# Shaping a nanobody interface against the antirestriction protein ArdA

The site studied here on ArdA, an antirestriction protein from Bacillota, mixes exposed aromatic and aliphatic side chains with acidic ones. A binder must cover the greasy patches without leaving nearby carboxylates and backbone groups short of polar partners. All structures and binding effects described here were computed, and however plausible, they remain predictions.

Target sequence (possibly a single domain): MVDDMRVYIANLGKYNEGELVGDWFSFPIDEEDVAERIGLNSYYEEYAVHETDNFPIEIGEYISIEELNEMYDMICELPDYITDALDEFVSYYGSLEEVYEYKDEIY

Starting nanobody: EVQLAESGGGLVEPGGSLRLSCAASGRISRYHLVGWGRQAPGKQRELVATINSGGAGNYVDSVKGRFTISRDNAKNTVYLQMNSLKPEDTAVYYCNAIDPRDGGDYDESWGQGTQVTVSS

Structure prediction before any mutation:
């Protein structure tokens, strides 16, 4: 489950020029690898998440790679019974951070 | 392969609105991204909006706040609501379905297009 998590990260400057330039990234995500593979540099600095695959909760388009890796780290520490229904637990507790904080008390 | 058919184009005055529809022959729910592109005379086709499998829309800056993309998986249809239209929006609008692959490549299908003309 966690091993199959992927996000599709798009070069936002290229998107605004009408071109889809992006790739799939598995976790943990290396920022230099992203920049190399989707062409980020001083001219094309911005990126956005346009799709996810096997990611157990919804994420925002403009989430940072740092935030994505932090979410990954938290999800990796959750037991299977939580990750198998993570969207339901996040909905009940309000956030992934709350689910992570209370993970030892959830039944 | 999915076949895509656009409708809803026409002639409209600046500031007006149009709603484009795209009917798909196959299940659009199997594509990660579905979207709209446009091609103005003498220009290359460019994407203007995409919608992902979860229903989140993404837009190029030139149409943000004016265009809204939506999908109805039960009706196998994608919509583009275009408000506050400008002469610069004049183009043939194409629906497309996109399946991004590892390595930065992707498979895509395009429809035949519907003409949108914004003129006084």
């Amino acid at each position: 489950m966690v091993d199959d998590m992927r996000v599709y990260i798009a070069n936002l400057g290229k998107y605004n020029e009408g071109e889809l330039v992006g790739d799939w990234f598995s976790f943990p995500i290396d920022e230099e690898d992203v920049a190399e593979r989707i062409g980020l540099n001083s001219y094309y600095e911005e990126y956005a998440v346009h799709e996810t695959d096997n990611f157990p909760i919804e994420i925002g388009e403009y989430i940072s790679i740092e935030e994505l890796n932090e979410m990954y780290d938290m999800i990796c520490e959750l037991p299977d019974y939580i990750t198998d229904a993570l969207d339901e637990f996040v909905s009940y507790y309000g956030s992934l951070e709350e689910v992570y904080e209370y993970k030892d008390e959830i039944y | 392969e999915v076949q895509l058919a656009e409708s809803g184009g026409g002639l409209v005055e600046p500031g007006g609105s149009l709603r484009l529809s795209c009917a798909a022959s196959g299940r659009i729910s199997r594509y990660h991204l579905v979207g709209w592109g446009r091609q103005a005379p003498g220009k290359q086709r460019e994407l203007v909006a995409t919608i992902n499998s979860g229903g989140a829309g993404n837009y190029v800056d030139s149409v943000k706040g004016r265009f809204t993309i939506s999908r109805d998986n039960a009706k196998n249809t994608v919509y583009l609501q275009m408000n506050s239209l400008k002469p610069e929006d004049t183009a043939v609008y194409y629906c497309n379905a996109i399946d991004p692959r590892d390595g930065g490549d992707y498979d895509e299908s395009w429809g035949q297009g519907t003409q949108v003309t914004v003129s006084s």

Residues are numbered sequentially along each chain, without an antibody numbering scheme. Swaps always refer to the nanobody, and each candidate was made from, and compared with, the best design so far, called the incumbent.

## 1. G104K

G104 in CDR3 hydrogen-bonded through its backbone to target D23. With lysine there, predicted affinity decreased. K104 found no lasting partner, and nanobody Y106 left target L20. The loop may depend on glycine's flexibility to present its backbone.

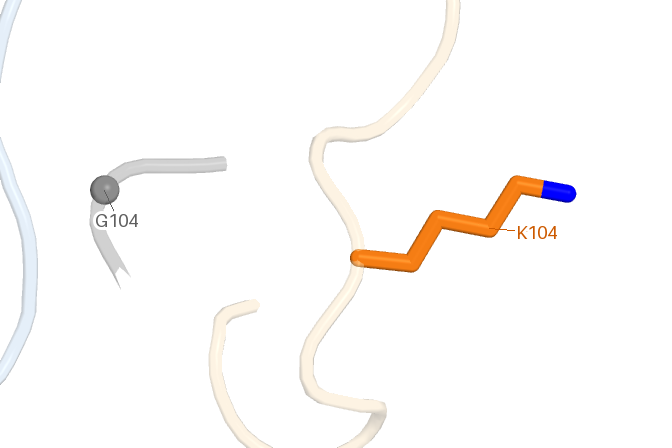
G104K with the old binder laid onto the new pose and no target residue near enough to draw; close-ups show old side chains in gray, new ones in orange and target residues in blue. Dashes in these pictures mark polar contacts in a single prediction; only those that persist from model to model count as bonds in the text.

## 2. T50I and Y106R

T50 in CDR2 hydrogen-bonded to target Y15 through both backbone and side chain, while Y106 in CDR3 lay against target L20. The candidate was predicted to bind far worse, and no reliable complex emerged. Losing the threonine hydroxyl or placing a charge beside leucine could each be responsible.

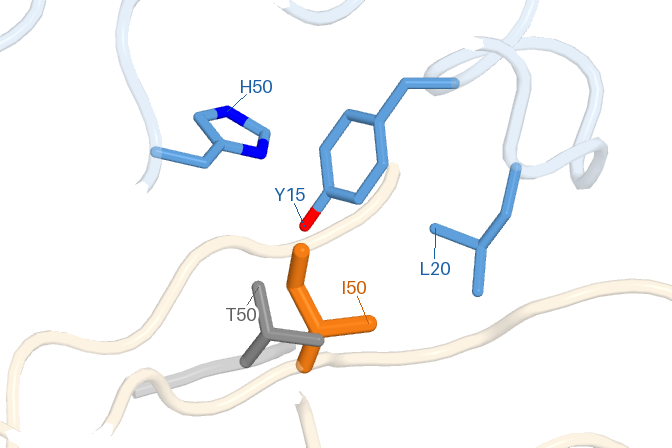
T50I with target Y15, L20 and H50.

## 3. P100Y and G104T

In CDR3, P100 rested on target Y8 and W24 and made a backbone hydrogen bond to W24; G104 bonded to target D23. Predicted affinity fell steeply, leaving the binding mode uncertain. Two bulkier residues may have distorted the loop.

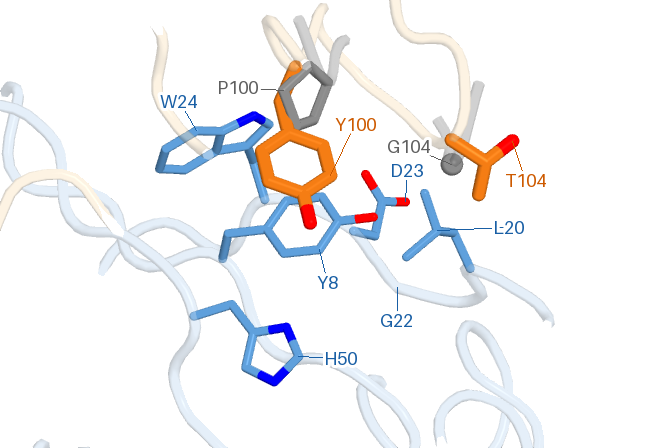
P100Y and G104T with target Y8, L20, G22, D23, W24 and H50.

## 4. P100N

Here the proline against target Y8 and W24 was replaced alone. The candidate was predicted to bind much worse and could not be placed with confidence. A polar amide is probably a poor cover for those rings.

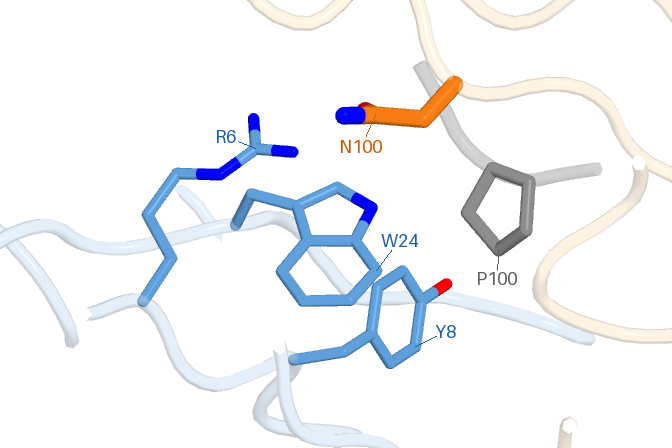
P100N with target R6, Y8 and W24.

## 5. L33I and G104A

L33 in CDR1 touched target L20, and the G104 backbone held target D23. Together these modest swaps brought a large decrease in predicted affinity, with no dependable pose. Either altered branching at 33 or lost flexibility at 104 might explain it.

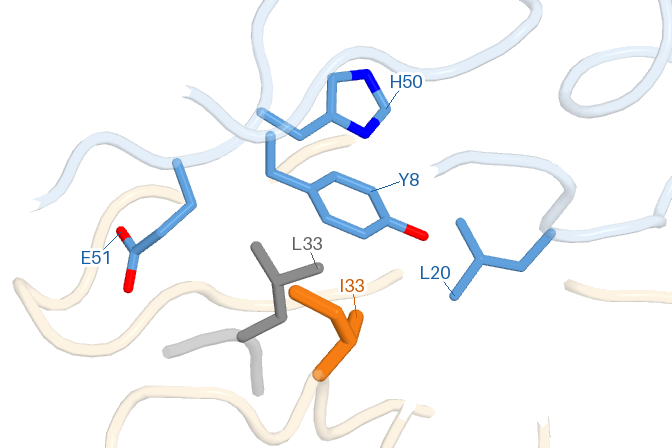
L33I with target Y8, L20, H50 and E51.

## 6. S53R and Y106L

S53 in CDR2 bonded to target E51 through both backbone and hydroxyl, and Y106 contacted target L20. Predicted affinity dropped sharply, and the complex was poorly defined. Arginine complements glutamate in charge but may be too long to replace serine's close bond, although the leucine could also have contributed.

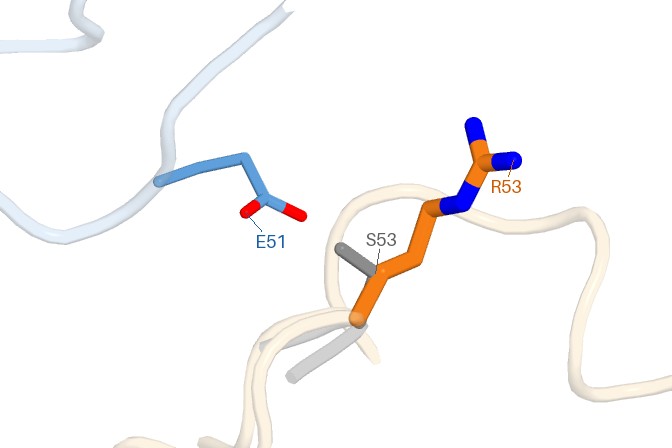
S53R with target E51, the variant laid onto the earlier design's pose.

## 7. T50W and P100L

These swaps replaced the threonine bonded to target Y15 and the proline on target Y8 and W24. The pair was predicted to bind far worse. L100 kept proline's contacts, whereas W50 packed against target Y15 and H50 and retained a hydrogen bond to Y15 but lost the backbone one. Nanobody H32 and N52 also loosened their hold on target E51, perhaps displaced by the bulky indole.

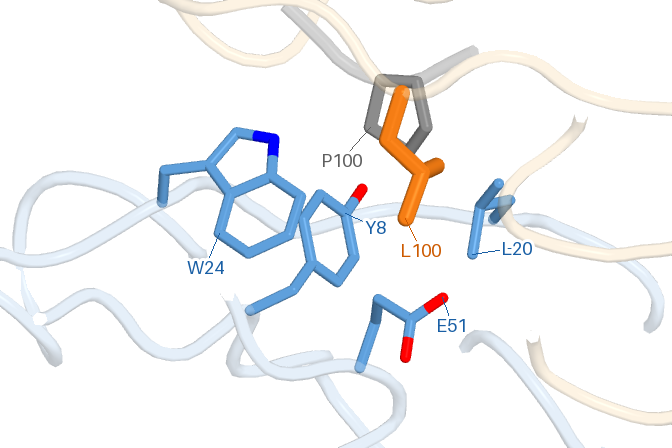
P100L with target Y8, L20, W24 and E51.

## 8. H32M and D102E

H32 in CDR1 contacted target W24, E51 and D53, hydrogen-bonding to E51. D102 in CDR3 formed a salt bridge with target R6, close to the like-charged D23. Predicted affinity decreased greatly, and no convincing pose was found. Methionine lacks histidine's polar ring, and the longer glutamate may misplace the charge; their effects were not separable.

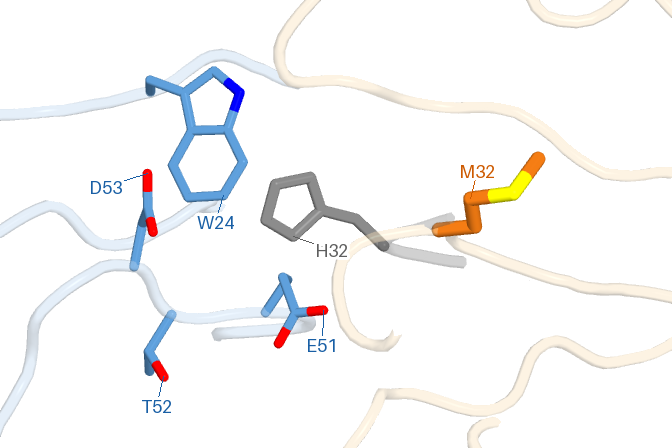
H32M with target W24, E51, T52 and D53, the variant laid onto the earlier design's pose.

## 9. P100F and Y106S

The original CDR3 residues covered target Y8 and W24 (P100) and L20 (Y106). This candidate was predicted to bind worse. F100 retained proline's contacts and reached L20, but S106 made no persistent contact, and framework K64 lost its bond to target Y62. The added packing apparently did not offset these losses.

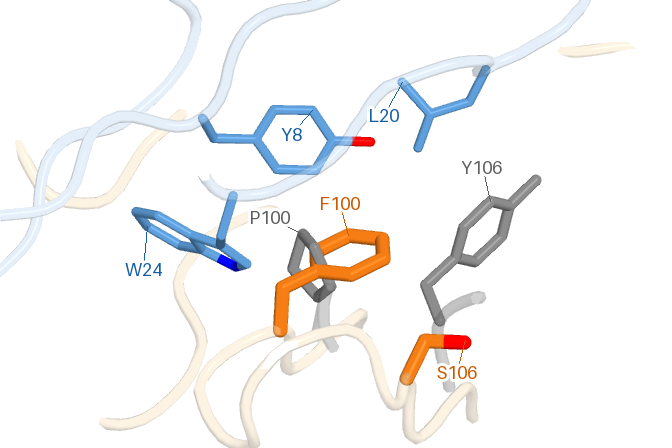
P100F and Y106S with target Y8, L20 and W24.

## 10. T50V

Valine replaced the threonine bonded to target Y15, exchanging a hydroxyl for a methyl. Predicted affinity fell a long way, and the pose became unreliable. Since the two residues are nearly the same shape, the hydroxyl probably mattered, consistent with the isoleucine and tryptophan candidates.

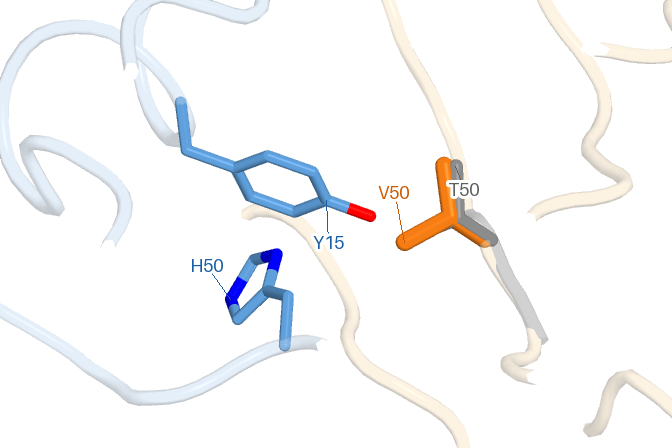
T50V with target Y15 and H50, the variant laid onto the earlier design's pose.

## 11. N58F

N58 in CDR2 lay against target Y15, H50 and E61, with a backbone hydrogen bond to Y15. Predicted affinity increased, and this candidate became the incumbent. F58 kept all those contacts, and framework L47 gained packing on Y15. A phenyl ring likely covers the tyrosine and histidine more fully than a small amide.

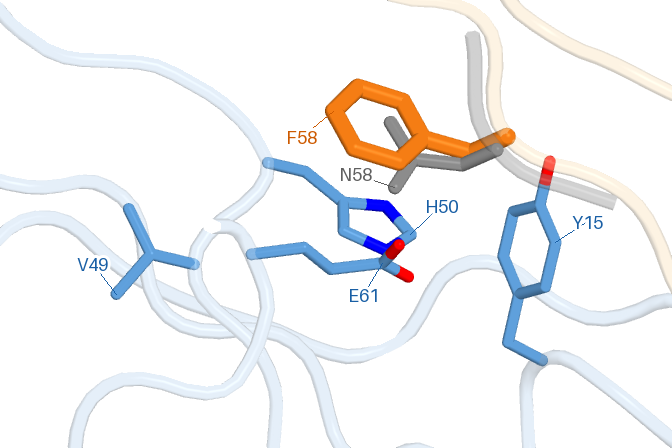
N58F with target Y15, V49, H50 and E61.

## 12. I98V

I98 in CDR3 packed against target L20. Shortened to valine, it gave a design predicted to bind worse than the N58F incumbent. The contact persisted, so the cause is unclear, though one fewer carbon may bury the leucine less well.

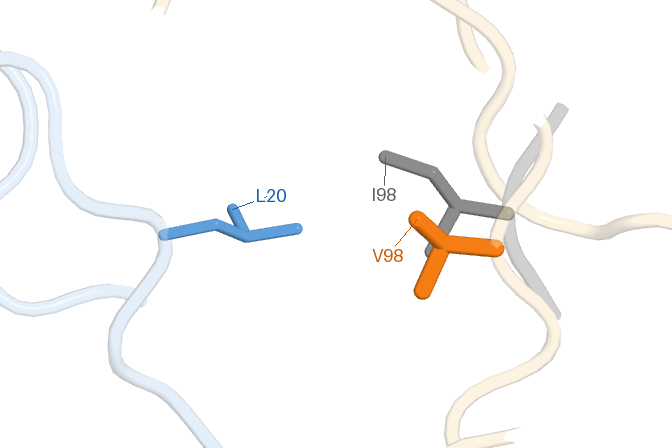
I98V with target L20.

## 13. P100L and Y106Q

P100 still sat on target Y8 and W24, and Y106 on target L20. The candidate was predicted to bind better, and both swaps were carried forward alongside F58. L100 preserved proline's contacts and extended to target E51, while Q106 kept the packing on L20 and added a hydrogen bond to its backbone. These gains seemingly outweighed losses that included the bond from nanobody H32 to E51, but neither swap can be credited alone. The result also pointed to tryptophan as the likelier liability in candidate 7.

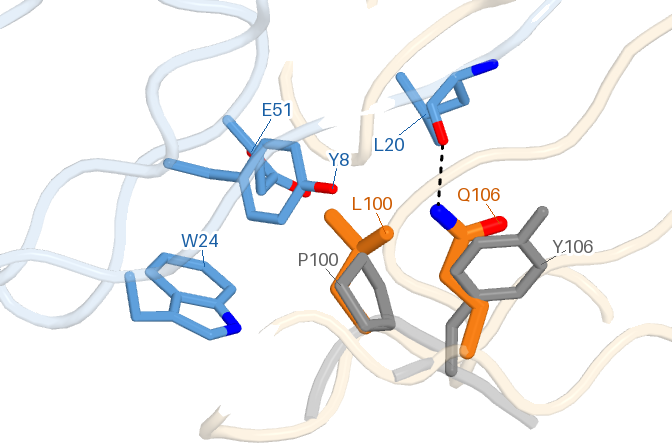
P100L and Y106Q with target Y8, L20, W24 and E51.

## 14. L33A and S53D

In the incumbent, L33 only grazed target L20 and H50, while S53 remained bonded to target E51. A large decrease in predicted affinity followed, with no trustworthy pose. Repulsion between the new aspartate and E51 is plausible, though alanine may also have left a cavity.

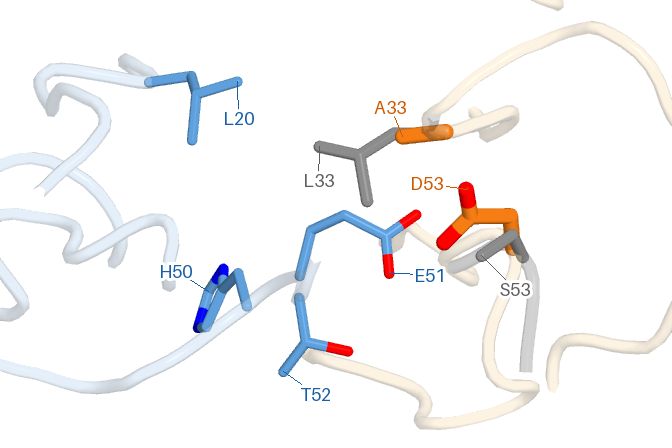
S53D and L33A with target L20, H50, E51 and T52, the variant laid onto the earlier design's pose.

## 15. F58N

This swap returned asparagine to the position where phenylalanine covered target Y15, H50 and E61. Predicted affinity decreased. N58 still touched Y15 and H50 but traded packing on E61 for a hydrogen bond, suggesting again that the ring's surface was worth more than a polar contact.

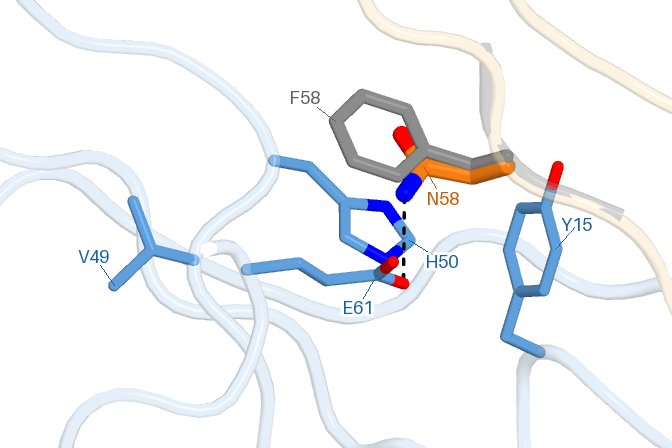
F58N with target Y15, V49, H50 and E61.

## 16. R101Y

R101 in CDR3 merely brushed target D23 and W24. With tyrosine, predicted affinity was essentially unchanged, and the incumbent stood. Y101 was equally peripheral, which probably explains the tolerance, although nanobody L100 and Q106 lost some packing.

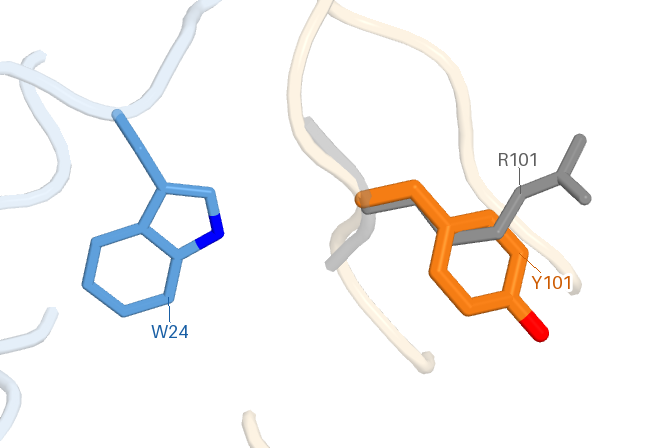
R101Y with target W24.

## What the target wants from a binder

The best design was candidate 13, carrying N58F, P100L and Y106Q. It had a confidently modelled interface and was predicted to bind far better than the starting nanobody.

Final sequence: EVQLAESGGGLVEPGGSLRLSCAASGRISRYHLVGWGRQAPGKQRELVATINSGGAGFYVDSVKGRFTISRDNAKNTVYLQMNSLKPEDTAVYYCNAIDLRDGGDQDESWGQGTQVTVSS

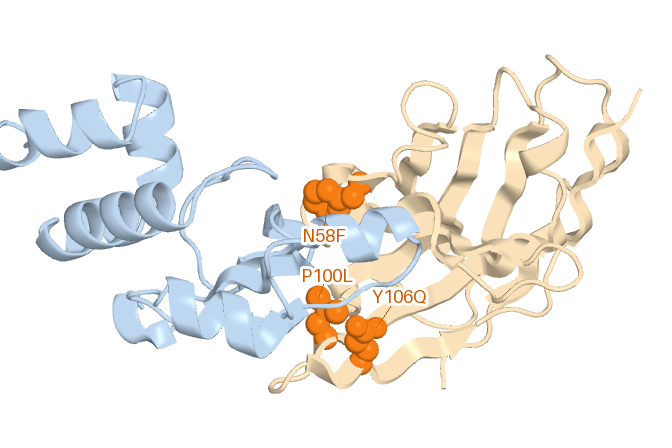
The final complex, with the target in pale blue, the binder in pale orange and the changed side chains as orange spheres.

Around target Y15 and H50, the predictions favored an aromatic ring at nanobody position 58 and threonine's hydroxyl at 50. In CDR3 they favored isoleucine at 98 against target L20, glycine at 104 beside target D23, and, as a pair, leucine at 100 over target Y8 and W24 with glutamine at 106 bonding to the L20 backbone. Position 101 tolerated either arginine or tyrosine.

The favored design also kept H32, N52 and S53 around target E51, and the salt bridge from D102 to target R6, although none was varied alone. Its untested framework contacts, from E46, L47, V60, D61 and K64, engaged target Y15, N16, G18, L20 and Y62.

The predictions argued against hydrophobic replacements at 50, asparagine at 58 or 100, a shorter side chain at 98 and lysine at 104. Less certainly, because they came only in pairs, they disfavored charged residues at 53, even small side chains at 104, and changes at 32, 33 or 102.